# A nanobody against a DUF5640 domain-containing protein

The starting design was a 121-residue nanobody (VHH) directed at a DUF5640 domain-containing protein. All structures and binding effects described here were computed, and none was measured.

Target sequence: MKQFYLLAIVATLITACDGLKAIPSEKKSYIGTWQGEYMAITITSDAKINYKYKKDTVSKTIQAPIFEFIGNDFKVSVSGLNTVFVVSKVPYFEDGVWKMVIDDQLVIRKNALYL

Starting nanobody: QVQLVESGGGLVQAGGSLRLSCAASGFTFSNVDMHWYRQAPGKEREWVAAIEYDGDETHYADSVKGRFTISRDNAKNTVYLQMNSLKPEDTAVYYCNVLDVGESGTLEYYWGQGTQVTVSA

Backbone model:
């Protein structure tokens, strides 16, 4: 029998909070649309995310408010389920672009050329 | 489509100043970060400066910090590079740039034709 590592999704009915109303000033650099090889995430100034992931046949979409920051990481709650986005390298400016590492992916901040 | 037109280059003595301009069209200028790059003879194009879409933050390569100032006028769709205390090593073709990020995280660069800056000793 193979051992399975079950991803423990902590769904809590106690999380009745609406989440953050705005990105904290010390996290302002997180704001933007970030594009990686397998994911894109938009983080808005009013502390909401629009996340898309696509790799092989796996596709995920999350649209949710940010509930809290935990150090560099942040938690979102969707339908009573919590998801933590791990930011292992906070936004940094390198050679003309903003980068960060989130969910073990290097992402680059996009411009909004055609809005 | 993106169009970028640089101007203001020329010949200047070391210690002098020049102001470059870049007129932009074909995209929503006030939504995008703008950049200057330069390419000296025989060298790869290198990043010089960036200004964020709203003008709140500017970034500079170490080689130009304290001497160059990037600015923008969103009403005129124009970005500027004020170059002071020019040195012979600043001799290059200067390019205005808009950077876009493709679906897989690849960088897509849009360039103007460039403007020549020559700094004589």
């Amino acid at each position: 029998m193979k051992q399975f590592y079950l991803l423990a999704i902590v769904a809590t009915l106690i999380t009745a909070c609406d989440g953050l109303k705005a990105i904290p000033s010390e996290k302002k650099s997180y704001i933007g649309t970030w594009q990686g090889e397998y994911m894109a995430i938009t983080i808005t100034s009013d502390a909401k995310i629009n996340y898309k992931y696509k790799k092989d046949t796996v596709s995920k979409t999350i649209q949710a408010p940010i509930f809290e920051f935990i150090g560099n990481d942040f938690k979102v709650s969707v339908s009573g389920l919590n998801t933590v986005f791990v930011v292992s390298k906070v936004p940094y400016f390198e050679d003309g672009v903003w980068k960060m590492v989130i969910d073990d992916q290097l992402v680059i901040r996009k411009n909004a050329l055609y809005l | 489509q993106v169009q970028l037109v640089e101007s203001g280059g020329g010949l200047v003595q070391a210690g002098g100043s020049l102001r470059l301009s870049c007129a932009a069209s074909g995209f929503t200028f006030s939504n995008v970060d703008m950049h200057w790059y330069r390419q000296a003879p025989g060298k790869e194009r290198e990043w010089v400066a960036a200004i964020e879409y709203d003008g709140d933050e500017t970034h500079y390569a170490d080689s130009v910090k304290g001497r160059f100032t990037i600015s923008r006028d969103n009403a005129k769709n124009t970005v500027y590079l004020q170059m002071n205390s020019l040195k012979p090593e600043d001799t290059a073709v200067y390019y205005c740039n808009v950077l876009d990020v493709g679906e897989s995280g690849t960088l897509e660069y849009y360039w103007g034709q460039g403007t020549q800056v020559t700094v004589s000793a």

Residues are numbered sequentially along each chain, without an antibody numbering scheme.

CDR1 lay along the target loop from Asn111 to Leu113, and its Asp33 formed a salt bridge with target Arg109. CDR2 and framework Trp47 covered the target patch around Phe93 and Trp98, with further salt bridges from binder Glu52 to Arg109 and binder Asp56 to Lys28. CDR3 rested against target Gln35, Val97, Ile108, Lys110 and Leu113. Each mutant was built on the best design so far and compared with it.

## CDR3 and the neighbouring CDR1 contacts

The binder was given V101I+G105N, and the predicted outcome was a decline in binding. Val101 had packed against target Gln35, Ile108 and Lys110, while Gly105 had grazed Gln35, Gly36 and Ile108. The mutant could not be placed reliably. Both mutations added bulk, so crowding was plausible, but neither could be singled out.

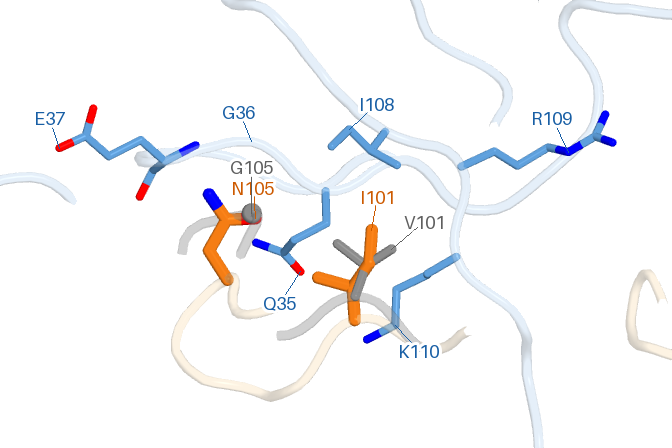
V101I+G105N near target Gln35, Gly36, Ile108 and Lys110, with old side chains in gray, new ones in orange and target residues in blue. Each close-up shows one of several predicted models, with close polar atoms joined by dashes; the text follows the consensus of the predictions, so the two can differ.

In the model, S104G did not appreciably alter binding. This CDR3 position only skimmed target Gly36 and Glu37, and as glycine also Gln35. Binder Glu103 lost its backbone hydrogen bond to Gln35, apparently at little cost.

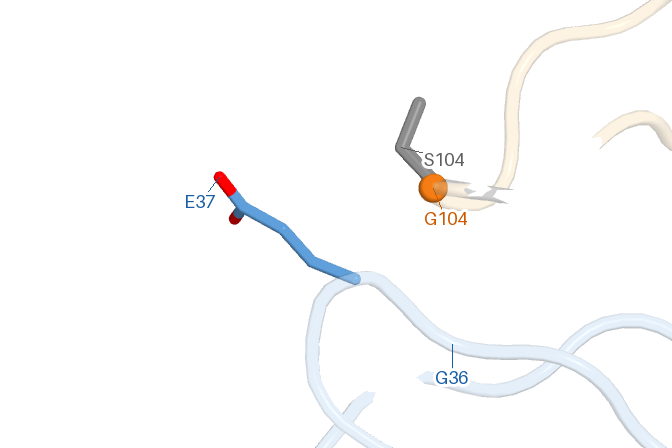
S104G beside target Gly36 and Glu37.

Binding was computed for V32S in CDR1, which neither helped nor hurt. Serine kept valine's contact with target Asn111 but no longer packed against Leu113. Binder Thr28 gained a hydrogen bond to the Leu113 backbone, which may have compensated.

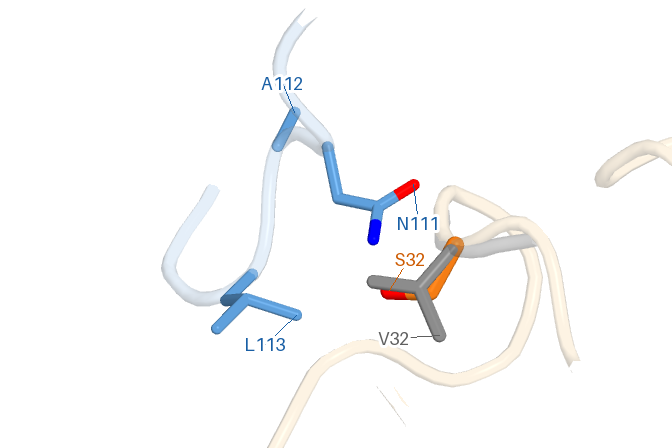
V32S beside target Asn111, Ala112 and Leu113.

The affinity of L99I+S104G was estimated to be higher than that of the starting design. Like leucine, Ile99 in CDR3 packed on target Val97 and made a backbone hydrogen bond to Asn111, while Gly104 remained peripheral. Binder Thr28 gained a bond to the Leu113 backbone and Glu52 packed on target Trp98, although the Trp47 contact with target Asp95 and the Glu103 bond to Gln35 were lost.

Since S104G alone had been neutral, L99I probably contributed, perhaps because its β-branched side chain steadied the backbone. Both mutations were carried forward.

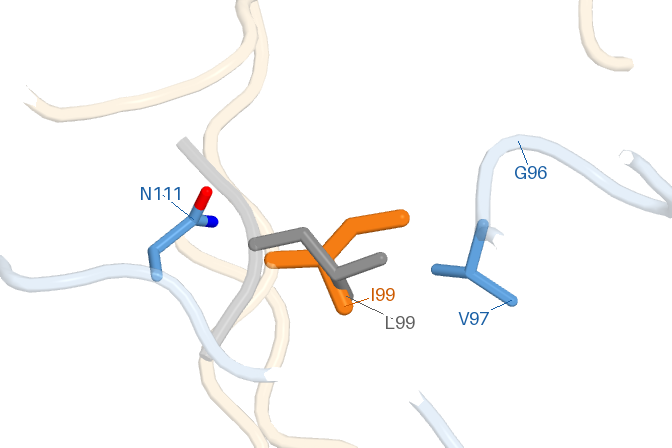
L99I beside target Gly96, Val97 and Asn111.

With G104D, the predicted outcome was essentially no change. Aspartate, like glycine, made only glancing contact with target Gln35, Gly36 and Glu37, so the added charge probably faced solvent. Binder Glu103 regained its bond to Gln35, while Glu52 stopped packing on Trp98.

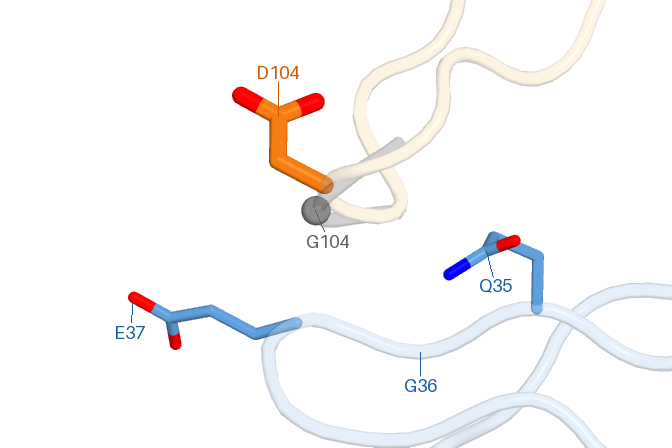
G104D near target Gln35, Gly36 and Glu37.

## Around target Asn111 and Leu113

D100M in CDR3 reduced predicted binding. Asp100 had packed against target Leu113, and methionine might seem a better partner for leucine, yet no dependable pose emerged. The short, polar aspartate may have helped shape the binder's loop.

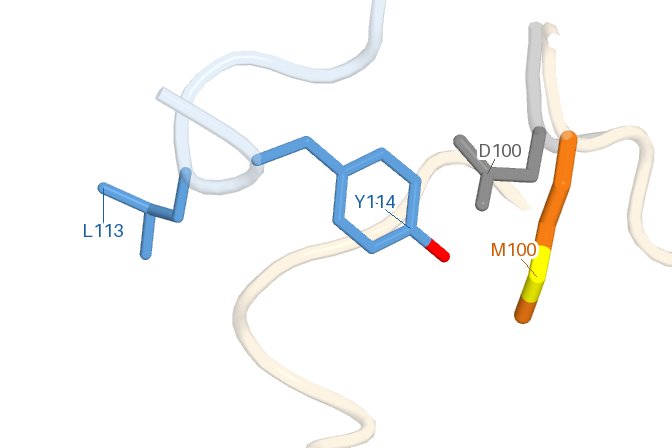
D100M near target Leu113 and Tyr114.

Binding was modelled for V32Y+E52Q, and the pair hurt it. Tyr32 kept the contact with target Asn111 but not Leu113. Binder Phe27 and Thr28 also let go of Leu113, while Tyr53 picked up target Ala112. In CDR2, Glu52 had hydrogen-bonded to and packed on Trp98 and paired with Arg109, whereas neutral Gln52 only brushed Arg109. Either set of losses could have accounted for the decline.

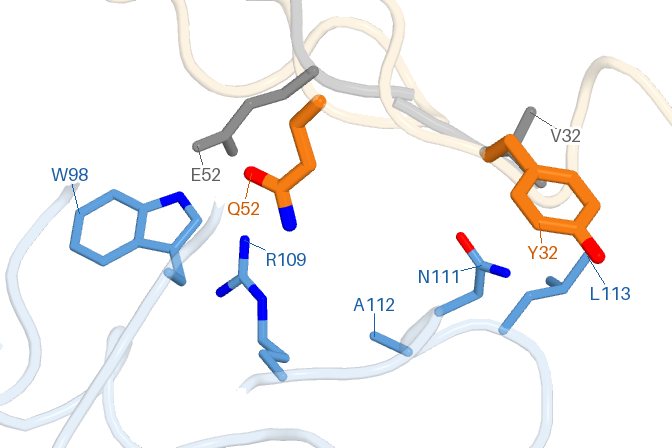
V32Y+E52Q with target Trp98, Arg109, Asn111 and Leu113.

The estimated affinity of T28M+G104M was close to that of the best design so far. Met28 kept the bond between its own backbone and that of target Leu113, and traded threonine's side-chain hydrogen bond for packing on Leu113 and Tyr114. This may have been an even exchange. Met104 stayed as peripheral as glycine.

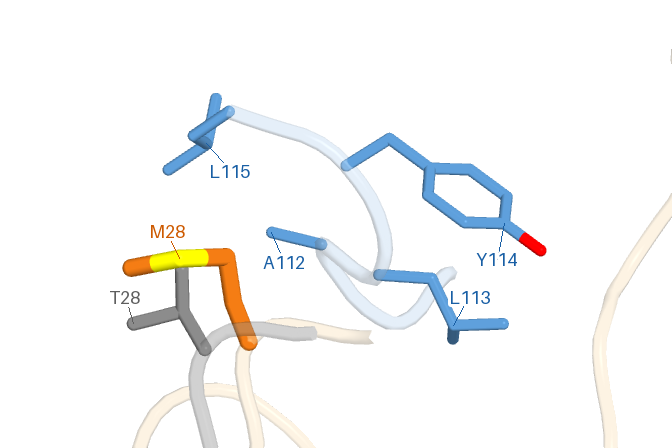
T28M alongside target Ala112, Leu113, Tyr114 and Leu115.

The next mutation was V32W, for which little change in binding was predicted. Like tyrosine, tryptophan kept target Asn111 but cost the Leu113 contacts of binder positions 27, 28 and 32, while Tyr53 gained Ala112. That this similar rearrangement was tolerated suggested that E52Q had caused the earlier decline, though it was never tested alone.

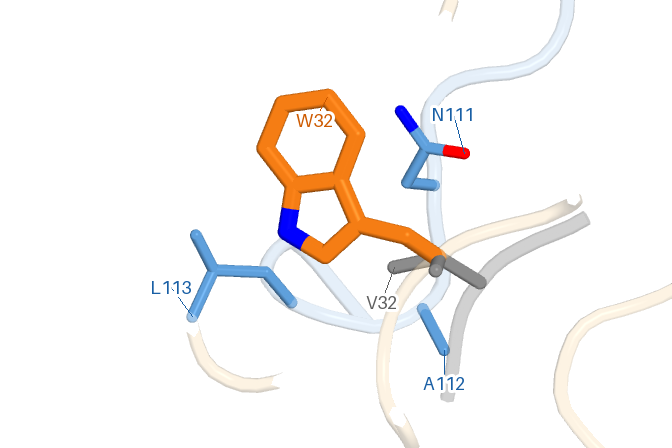
V32W beside target Asn111, Ala112 and Leu113.

## CDR3 along target Gln35 and Gly36

V32S+V101I was predicted to weaken binding. Ser32 again kept only target Asn111, and Ile101 touched the same Gln35, Ile108 and Lys110 as valine had. Binder Glu52 and Val98 lost their packing on Trp98 and Leu113 respectively, and Asn31 switched from a side-chain to a backbone bond with target Ala112. V32S had been neutral in the starting design and both mutants containing V101I fared worse, hinting that the extra carbon fitted poorly.

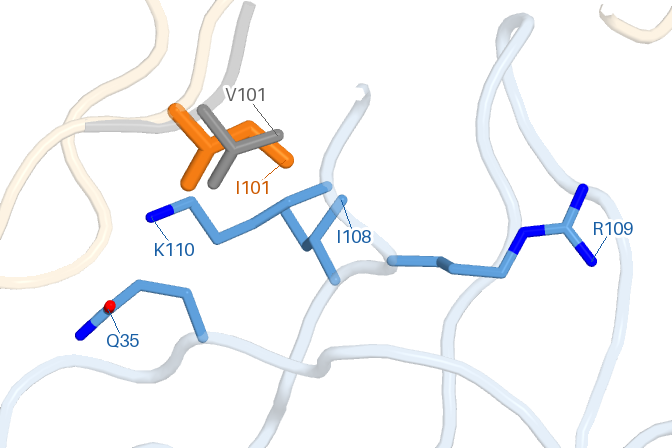
V101I among target Gln35, Ile108, Arg109 and Lys110.

E103D was evaluated and neither helped nor hurt predicted binding. Glutamate had grazed target Gln35. The shorter aspartate also came near Lys110, but formed no salt bridge despite the opposite charges.

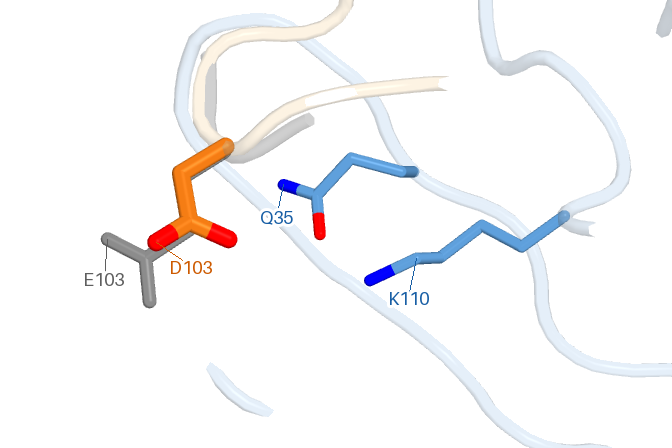
E103D near target Gln35 and Lys110.

For F27Y+G105D, estimated affinity was far lower than that of the best design so far. Phe27 in CDR1 had packed on target Leu113, and Gly105 by now made a backbone hydrogen bond with target Gly36. No reliable pose was obtained. That close backbone approach may have required glycine, consistent with the earlier mutant containing G105N, but the tyrosine hydroxyl could also have been responsible.

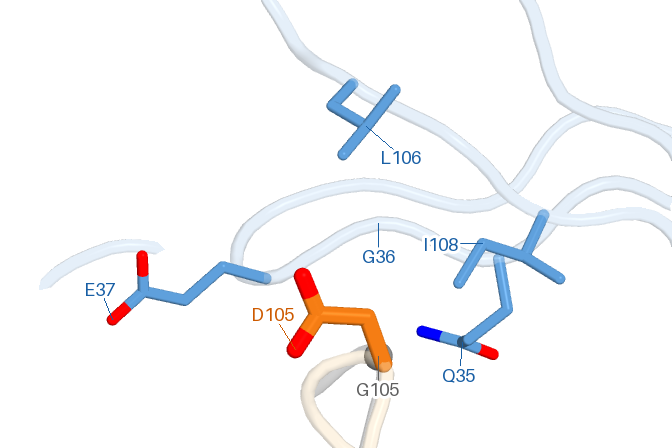
G105D near target Gln35, Gly36, Glu37 and Ile108.

## CDR1 and CDR3 across target Arg109 to Tyr114

The binder received D33G, and the computed outcome was a decline in binding. Glycine retained the backbone hydrogen bond to target Asn111. Removing the side chain abolished the salt bridge to Arg109 and probably made CDR1 more flexible.

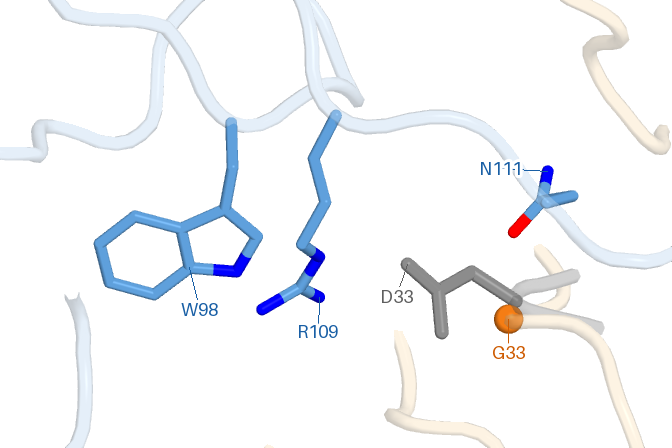
D33G near target Trp98, Arg109 and Asn111.

D33T left predicted binding about the same. Threonine also kept the Asn111 bond and lost the salt bridge. Binder Asn31 lost its bond to Ala112, and Glu52 and Val98 their packing on Trp98 and Leu113. Charge alone therefore seemed not to explain the glycine result; a side chain here may have mattered more for filling space or restraining the backbone.

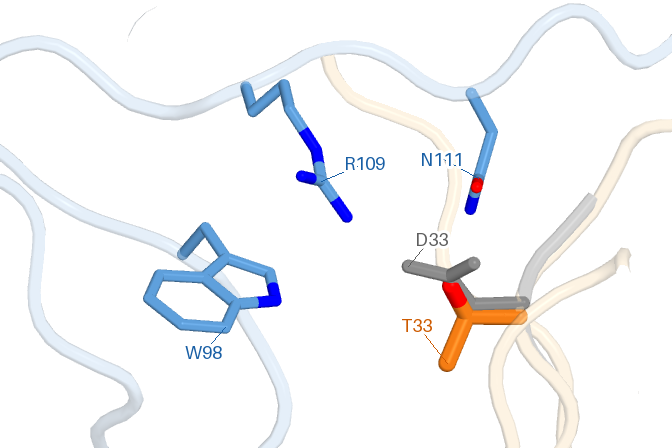
D33T near target Trp98, Arg109 and Asn111.

Binding was computed for F27D+E103L, which hurt it. Phe27 had packed on target Leu113 and Glu103 had hardly reached Gln35, but the mutant's placement was too uncertain to compare contacts. Putting a charge against leucine seemed the likelier cause, although the two mutations were not separated.

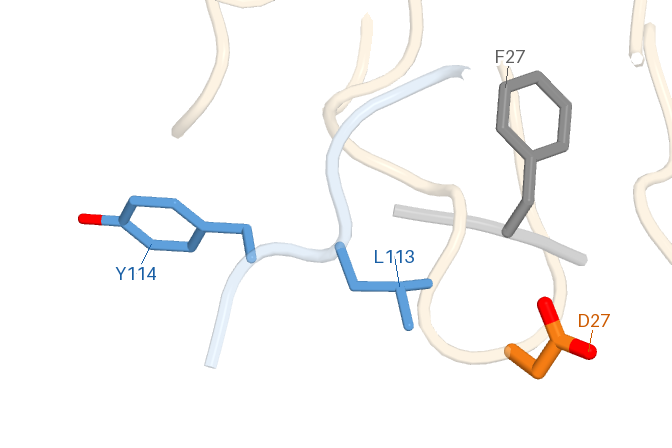
F27D beside target Leu113 and Tyr114.

The affinity of V32A was estimated to be higher than that of the best design so far, and the mutation was kept. Alanine still packed on target Asn111, while both it and binder Val98 lost contact with Leu113. The contacts did not explain the gain. Nor did size alone, since small serine and bulky tryptophan had both been neutral.

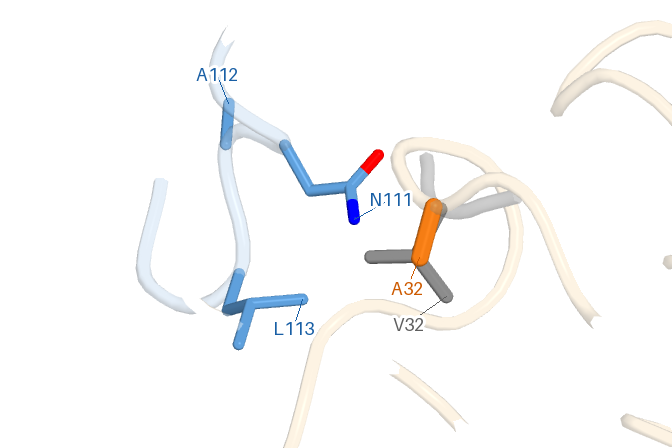
V32A beside target Asn111, Ala112 and Leu113.

Introducing D100P gave a large predicted decline in binding. Aspartate had rested on target Leu113, and the proline mutant could not be docked with confidence. Proline lacks a backbone NH and restricts the chain, so it may have distorted CDR3 next to Ile99. As with methionine, a more hydrophobic residue did not suit this position.

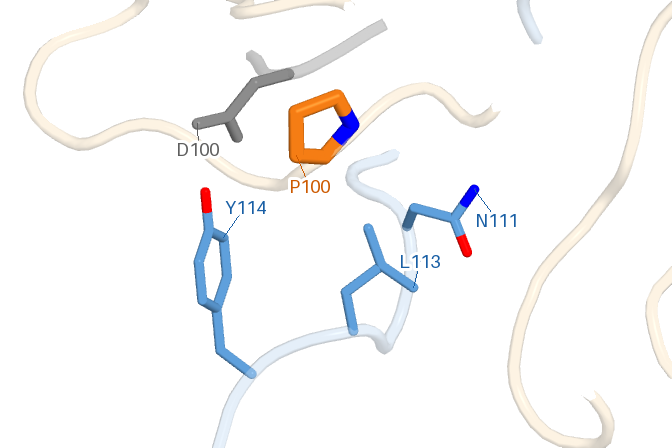
D100P near target Asn111, Leu113 and Tyr114.

In the model, F27I had little effect on binding. Ile27 packed on target Tyr114 instead of Leu113, joined there by binder Val2. Binder Asn31 and Asp33 rearranged their hydrogen bonding around target Asn111, while Asn31 and Ala32 lost packing on Ala112 and Asn111 respectively. A different hydrophobic side chain could apparently find a comparable fit.

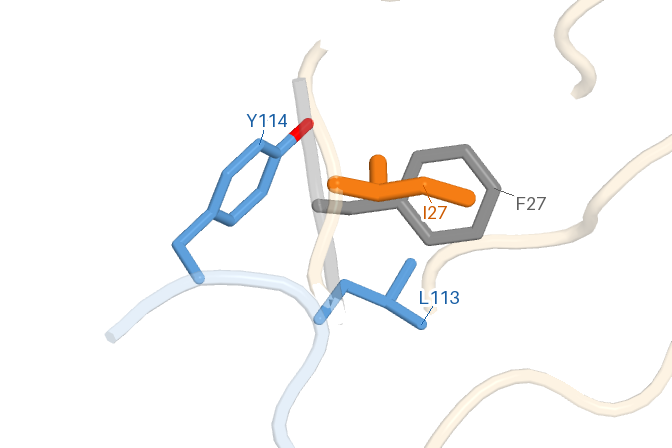
F27I beside target Leu113 and Tyr114.

Binding was evaluated for G102L in CDR3, which was predicted to help, and the mutation was adopted. Leucine, like glycine, scarcely reached target Gln35, but neighbouring Val101 gained a backbone hydrogen bond to target Lys110. The benefit was probably indirect, with leucine favouring a loop shape that allowed this bond.

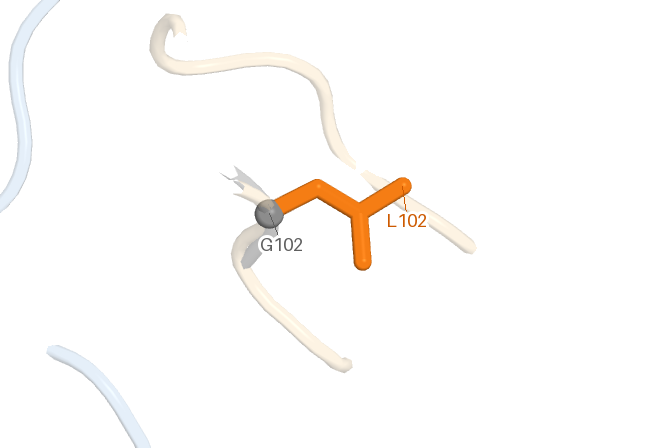
G102L, with no target residue close enough to be drawn.

## The resulting complex

The best design overall carried V32A+L99I+G102L+S104G. It was predicted to bind far better than the starting design, with moderate confidence in the modelled interface.

Final nanobody: QVQLVESGGGLVQAGGSLRLSCAASGFTFSNADMHWYRQAPGKEREWVAAIEYDGDETHYADSVKGRFTISRDNAKNTVYLQMNSLKPEDTAVYYCNVIDVLEGGTLEYYWGQGTQVTVSA

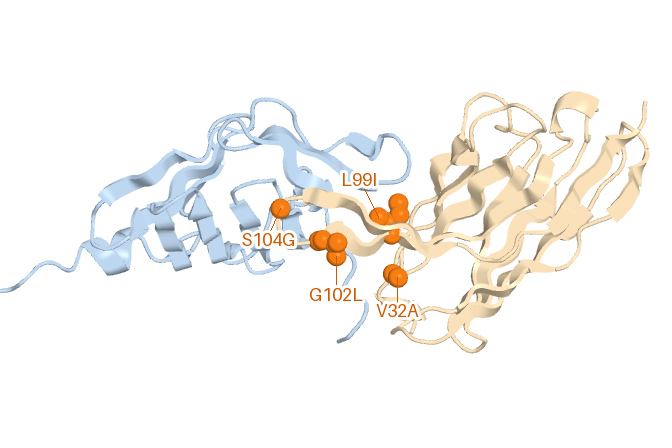
The final complex, with the target in pale blue, the binder in pale orange and side chains that differ from the start as orange spheres.

## What the target wants from a binder

The predictions favoured backbone hydrogen bonds to target Lys110, Asn111 and Leu113, made by binder positions 101, 33, 99 and 28, and between binder Gly105 and target Gly36. Around these, they favoured isoleucine at binder position 99 against Val97, valine at 101 against Ile108, and a hydrophobic residue at 27 near Leu113 or Tyr114. Alanine did best at 32, and leucine was preferred to glycine at 102, probably for loop shape.

Binder Glu52, which engaged target Trp98 and Arg109, looked worth keeping, as did Asp100. Position 33 accepted aspartate or threonine, and positions 28 and 104 were tolerant, as was 103 of a shorter acid. Binder His35, Trp47, Ala50, Asp56, His59 and Leu107 also contacted the target but were never varied.

The predictions argued against glycine at 33 and methionine or especially proline at 100. On weaker evidence from paired mutations, they also disfavoured tyrosine or aspartate at 27, glutamine at 52, isoleucine at 101 and replacing Gly105.